Designing a nanobody against Halomonas TusB

A methionine lies on a helix at the heart of this site, with a phenylalanine and a leucine a turn further along and acidic residues nearby. The target is the sulfurtransferase complex subunit TusB from Halomonas, and the binder is a 113-residue nanobody. All structures and outcomes here are computed, so they describe predicted binding and nothing measured.

Target sequence: MLHILNQRVDANCATNMLRVVAKSDEVVLIEKAVQACLKPEWTGFEQCKGRVYLLQEDLASRGLIDVAKRQTFSIVDMAGFLALSERHEQCVTWY

Starting nanobody: DVQLQASGGGSVQAGGSLRLSCVASQNTLDFLFMGWYRQVPGSQRERVALIFDDQLFYAGSVEGRFTISRDNAKNSIYLQMNNLKPEDSAVYYCRALDKNSYWGQGTQVTVSS

Co-folded model of the target and the binder:
Amino acid sequence: MLHILNQRVDANCATNMLRVVAKSDEVVLIEKAVQACLKPEWTGFEQCKGRVYLLQEDLASRGLIDVAKRQTFSIVDMAGFLALSERHEQCVTWY
Amino acid sequence: DVQLQASGGGSVQAGGSLRLSCVASQNTLDFLFMGWYRQVPGSQRERVALIFDDQLFYAGSVEGRFTISRDNAKNSIYLQMNNLKPEDSAVYYCRALDKNSYWGQGTQVTVSS
Repeated sequence: MLHILNQRVDANCATNMLRVVAKSDEVVLIEKAVQACLKPEWTGFEQCKGRVYLLQEDLASRGLIDVAKRQTFSIVDMAGFLALSERHEQCVTWY
Repeated sequence: DVQLQASGGGSVQAGGSLRLSCVASQNTLDFLFMGWYRQVPGSQRERVALIFDDQLFYAGSVEGRFTISRDNAKNSIYLQMNNLKPEDSAVYYCRALDKNSYWGQGTQVTVSS
């Protein structure tokens, strides 16, 4: 399953998402959620290690590209987001 | 719940044209992305053309021949297919994503040589 989060990672929907994320699932952070790159201690990064992606376009609009790159977060552009959505049978957006 | 209804398929000779339509049950601007996939029997669905935040994406095999467009007043997207080839024969599916990923019923396109 692909989980799509568009809220801050301290929101209730992010906590609820982390309760149901399976080991084969991937997480993409869009809109407000890309601000998680400023919170490397967020438990979602450790719980979903190697399976969390940040949308480049939303990082760019918030001036966060360089922060995300320096922290070595996985960044996907719109084409990469589409590819994530295609390799999972189901997509769920948390908002 | 979102409903997508695809139409406009049919049979055409190679070199011909078809226009597919997909009508959504909500405004197309509410979707993060919307577009067209196709499938031949025994294969996975493949991406053909999508609109994502006003950016357009095309498969290399259709670039220059197919054009995706949006009419928000009609809650619709279209796929104009020109210079059709037998390799374009497939079931074409409309897809949209907002809260969930949604698929329309397929419309058959058959291109004869």

Residues are numbered sequentially along each chain, without an antibody numbering scheme. At the start, the binder's CDR1 and CDR2 loops and framework L50 cover the target's M78, F81 and L82. Framework Y37 hydrogen-bonds to target E86, R47 forms a salt bridge with it, and CDR3 runs beside the target's C91 to Y95. Every substitution is in the binder, and each variant is built on and compared with the running best, initially the starting design.

Q: What do L32S and F33A in CDR1 do together with F57E in CDR2?

A: The variant ranks far lower, and the model cannot place it reliably. L32 rested on target F81, F33 on F81, L82 and S85, and F57 on M78. Small or charged replacements probably leave this greasy patch poorly covered, though their separate effects are unknown.

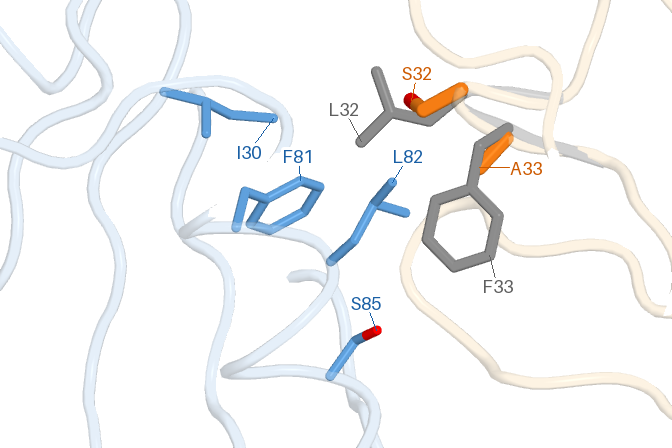
F33A and L32S laid onto the earlier pose near F81, L82 and S85, with old side chains gray, new ones orange and target residues blue. Dashes in these pictures mark polar contacts in a single prediction; only those that persist from model to model count as bonds in the text.

Q: How about framework L50N with R95E and D98T in CDR3?

A: Computed binding goes down sharply, leaving no dependable pose. L50 touched target L82, R95 hydrogen-bonded to S85, and the D98 backbone bonded to T93. A glutamate near the target's E86 may be repelled, but any of the substitutions could contribute.

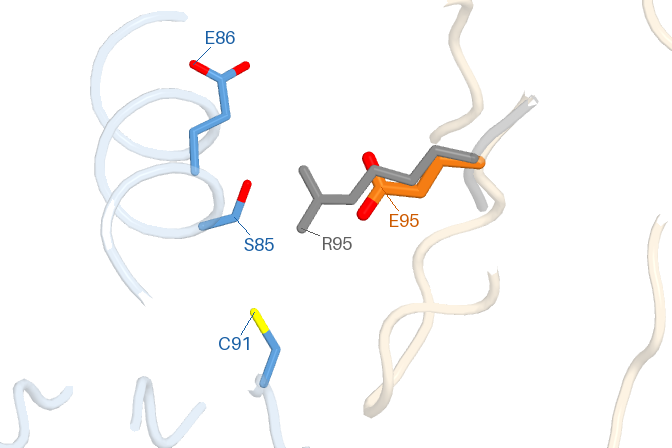
R95E laid onto the earlier pose, with target S85, E86 and C91.

Q: What follows from D53M and Q55V in CDR2, plus R95Y?

A: This combination comes out far behind in the prediction, with its placement uncertain. D53 had no steady contact, while Q55 lay against target M78. Losing the arginine's bonds to S85 is a plausible cause, although not isolated here.

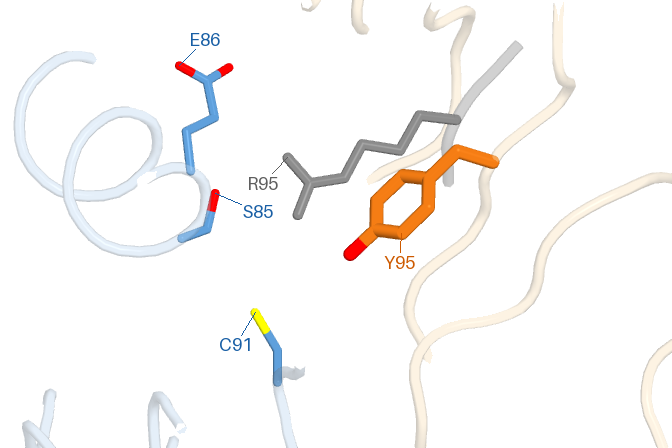
R95Y with target S85, E86 and C91.

Q: What about L32I, D53N and S101N, one in each CDR?

A: The variant ranks higher and becomes the running best. I32 keeps the contact with target F81, N101 keeps that with C91, and N53 now grazes E57. Removing a negative charge near that glutamate may help, but the gain belongs to the group.

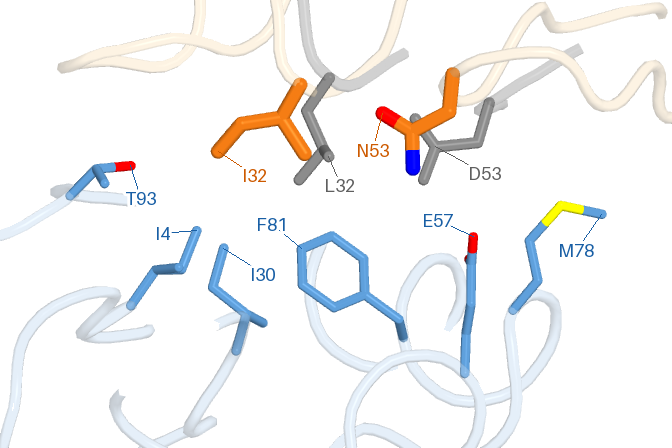
L32I and D53N with target I30, E57, M78 and F81.

Q: How does K99Q in CDR3 fare?

A: Computed binding goes down. Glutamine preserves the backbone pairing with target T93 and the contact with Y95, even adding a hydrogen bond to Y95, but the binder's L97 loses I4. The extra bond may not repay the lost packing or positive charge.

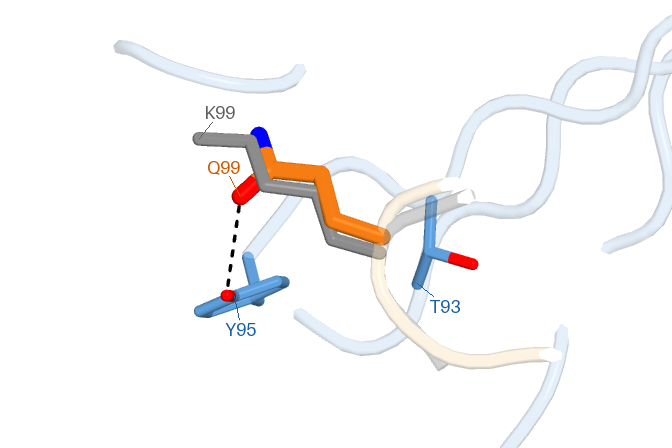
K99Q with target T93 and Y95.

Q: And N100I, next door?

A: It comes out ahead in the prediction and is carried forward. Both side chains only brush target C91 and V92, so the contacts do not explain the gain. Isoleucine favors extended backbones, which might suit a loop lying along a target strand.

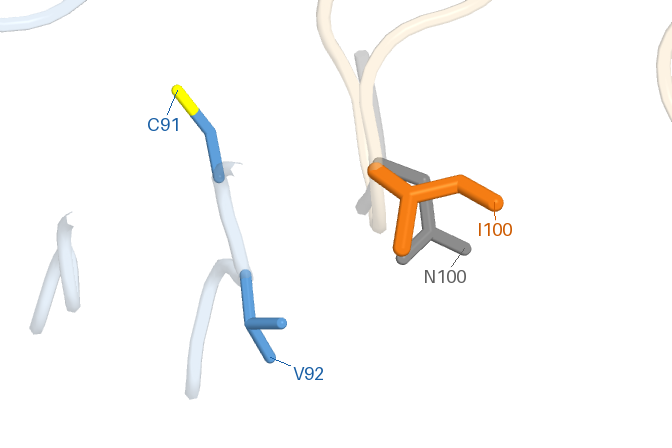
N100I with target C91 and V92.

Q: What happens with F33W, F52W and F57W together?

A: The trio is computed to be strongly unfavorable. W33 keeps target L82 but loses F81 and S85, W52 trades L82 for L55, and W57 keeps only M78. The binder's I32 also leaves F81, and N53 and Q55 leave M78. Together, the larger rings seem to crowd the helix.

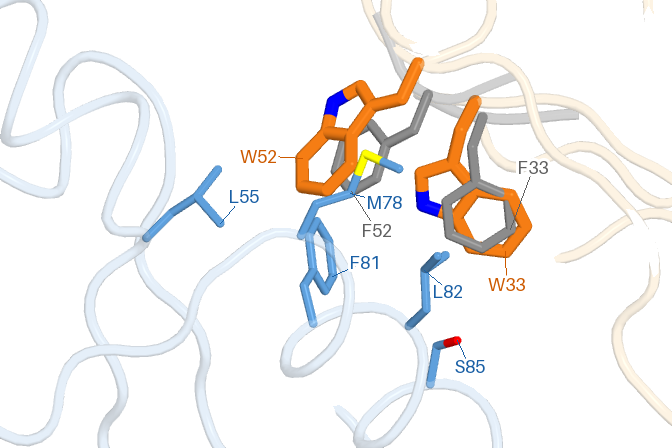
F52W and F33W with target L55, M78, F81, L82 and S85.

Q: What does F57Y do alone?

A: It ranks lower. Phenylalanine touched target M78 and L82, whereas tyrosine reaches only M78, from which the binder's N53 and Q55 withdraw. The added hydroxyl may fit poorly in these nonpolar surroundings.

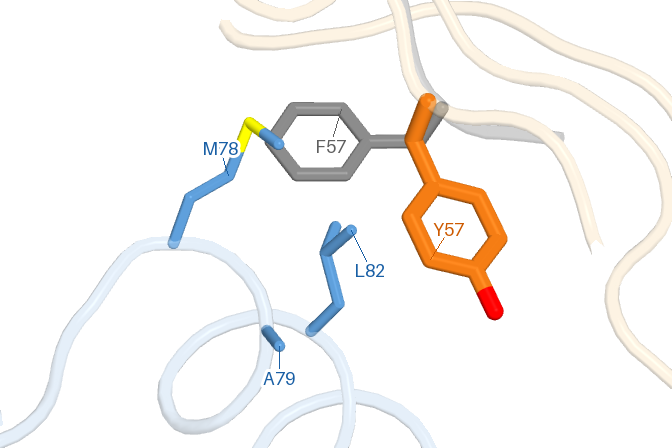
F57Y with target M78, A79 and L82.

Q: How does Q55R in CDR2 compare?

A: The prediction puts it behind. Arginine still lies against target M78, but the binder's N53 loses that contact. The longer side chain finds no salt bridge and perhaps displaces its neighbor.

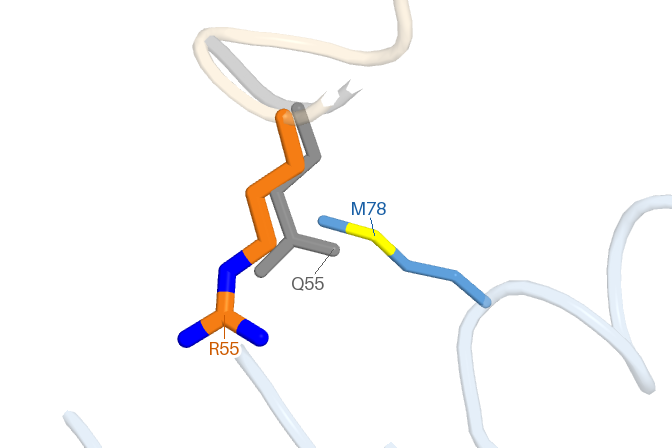
Q55R with target M78.

Q: What is the effect of R95Y by itself?

A: Computed binding goes down steeply. Arginine hydrogen-bonded to both the backbone and side chain of target S85. Tyrosine makes no steady contact, and the binder's F33 loses S85 too. The arginine's long reach and hydrogen-bond donors appear to anchor this end of the helix.

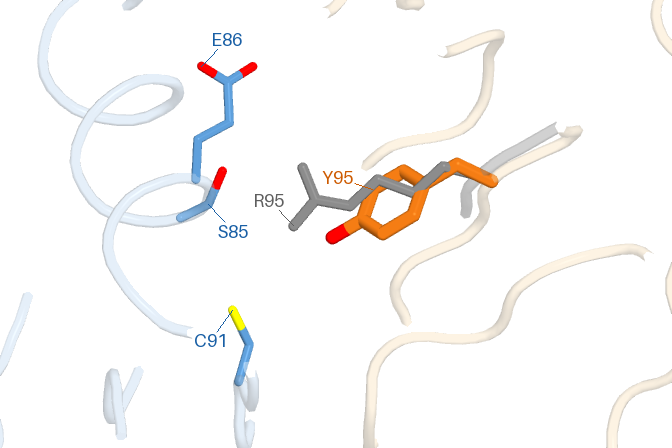
R95Y with target S85, E86 and C91.

Q: What about F52Y combined with R95H and K99P?

A: The variant ranks far lower and has no trustworthy pose. F52 covered target M78, F81 and L82. Histidine is probably too short to replace R95 at S85, and proline lacks the backbone NH that could pair with T93. The blame cannot be divided.

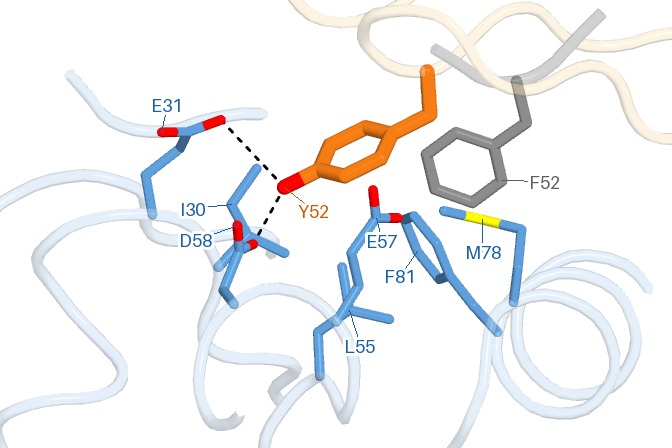
F52Y with target L55, D58, M78 and F81.

Q: How does Q55E do?

A: It ranks about level, so glutamine stays. Glutamate touches target M78 just as glutamine did. Given the result with arginine, size may matter more here than keeping a neutral side chain.

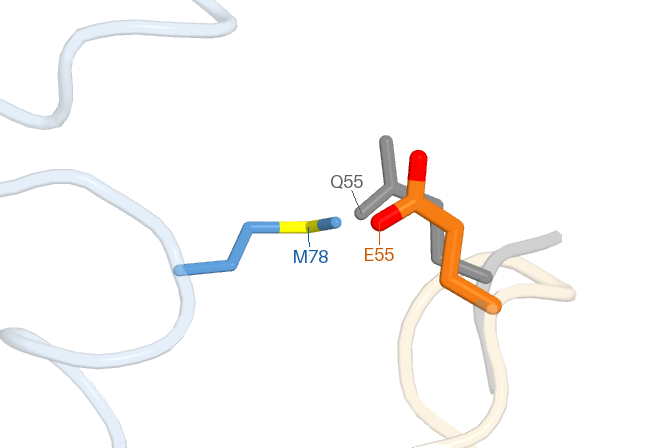
Q55E with target M78.

Q: What comes of T28V in CDR1?

A: It is computed to be favorable and joins the running best. Neither threonine nor valine touches the target steadily, so the contacts offer no explanation. An effect on the loop's shape is possible.

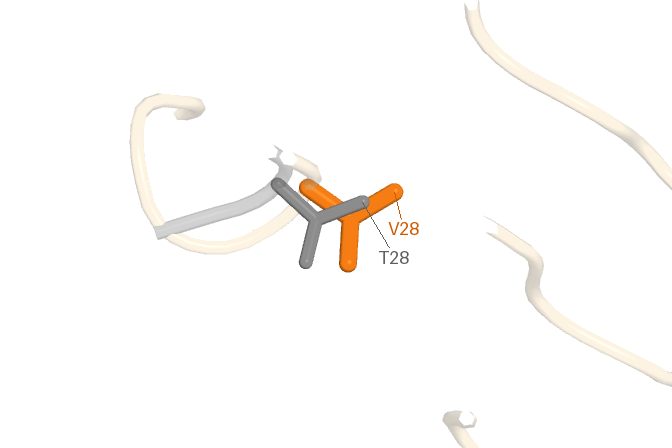
T28V, with no target residue close enough to be drawn.

Q: What does F57Y do on this background?

A: It ranks lower here too. Phenylalanine now touched target M78, A79 and L82, while tyrosine holds none of them steadily. The binder's L50 loses L82 and N53 loses M78, again suggesting that the hydroxyl disturbs nonpolar packing.

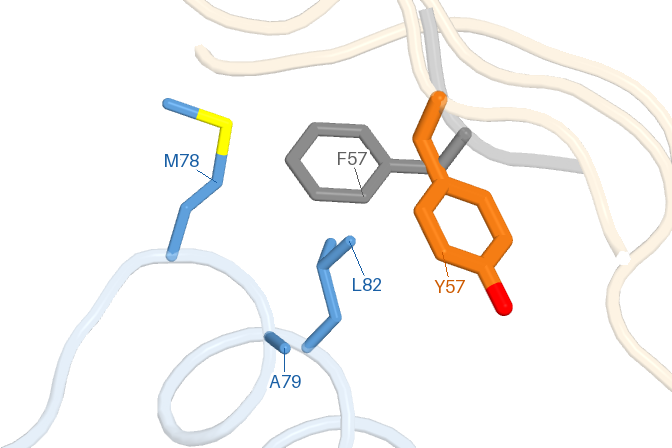
F57Y with target M78, A79 and L82.

Q: And F52V in CDR2?

A: It comes out far behind in the prediction. Valine retains target M78 and L82 but misses F81, and the binder's N53 and Q55 lose M78. It is probably too small to fill the ring's place.

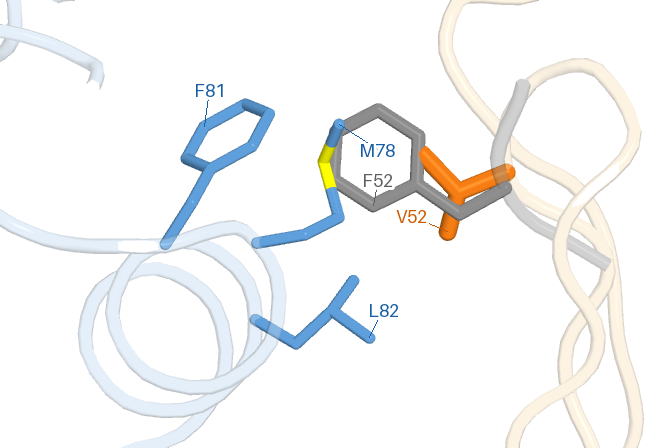
F52V with target M78, F81 and L82.

Q: How does F52Y fare alone?

A: Computed binding is essentially unchanged, and the substitution is not kept. Tyrosine holds target M78 and F81, trades L82 for L55, and hydrogen-bonds to D58. Elsewhere in the binder, I32 moves from F81 to T93 and D98 bonds to Y95, while F33 loses S85 and N53 loses M78. Gains and losses seem to cancel.

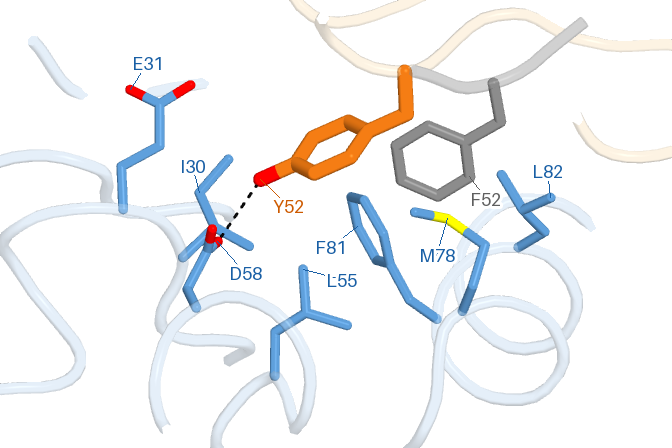
F52Y with target L55, D58, M78, F81 and L82.

Q: What if F52Y comes with L56I in CDR2 and N101V in CDR3?

A: The variant ranks higher, and all three are carried forward. Y52 again bonds to target D58, I56 skims M78 where leucine had no steady contact, and V101 keeps C91. The binder's N53 leaves M78 and hydrogen-bonds to E31, I32 shifts from F81 to I30, Q55 gains E57, and F57 loses A79. Since F52Y alone was neutral, the gain appears to need at least one of its companions.

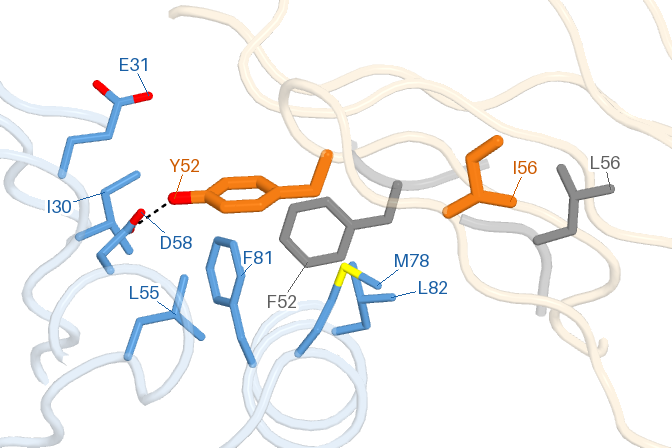
F52Y and L56I with target E31, L55, D58, M78 and F81.

Q: What does Y52L do?

A: It is computed to be strongly unfavorable. Leucine touches target M78, F81 and L82 but gives up L55 and D58. The binder's N53 swaps its E31 bond for contact with M78, I32 returns from I30 to F81, and F33 loses F81. Phenylalanine managed without the D58 bond, so losing the flat ring is likely an important part of the cost.

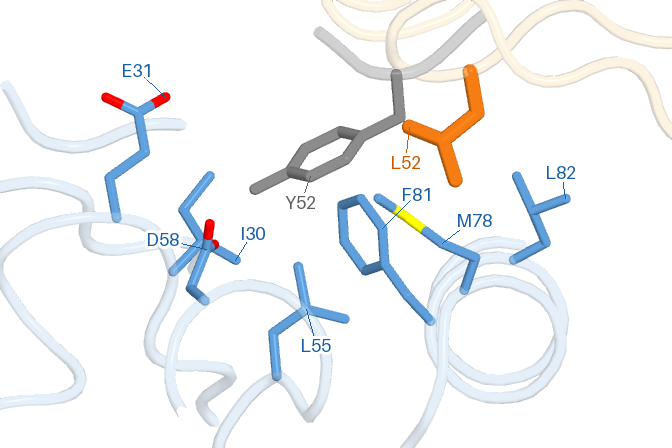
Y52L with target E31, L55, D58, M78, F81 and L82.

The best design overall carries T28V, L32I, F52Y, D53N, L56I, N100I and S101V. It ranks far higher than the start, and its predicted interface is confident.

Final nanobody: DVQLQASGGGSVQAGGSLRLSCVASQNVLDFIFMGWYRQVPGSQRERVALIYNDQIFYAGSVEGRFTISRDNAKNSIYLQMNNLKPEDSAVYYCRALDKIVYWGQGTQVTVSS

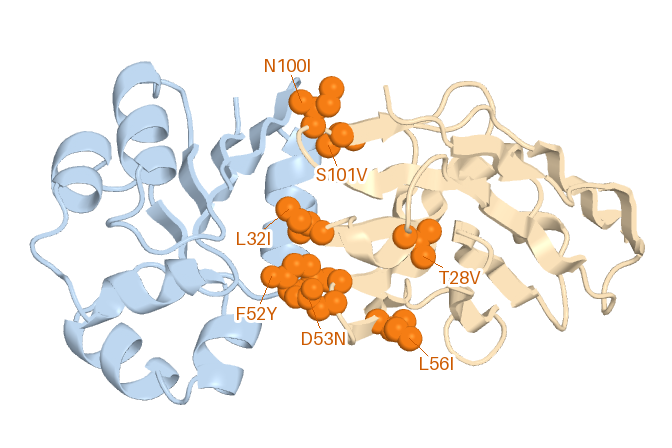
The final complex, with the target pale blue, the binder pale orange and side chains that differ from the start as orange spheres.

The predictions favor a close nonpolar cover for the target's M78, F81 and L82, supplied by binder F33, L50, F57 and an aromatic ring at 52. Phenylalanine or tyrosine suits 52, with tyrosine also reaching target D58, while 57 prefers phenylalanine. Around this core, they favor R95 bonding to S85, and K99 in a CDR3 whose backbone pairs with T93. Y37 and R47 hold target E86 in both the starting and final models, but were never varied. Valine at 28 and isoleucine at 100 help for unclear reasons, while I32, N53, I56 and V101 are supported only in groups.

The predictions argue against replacing R95, putting valine or leucine at 52, and placing tyrosine at 57, arginine at 55 or glutamine at 99. They also disfavor stripping several nonpolar side chains from the core, or enlarging 33, 52 and 57 to tryptophan together.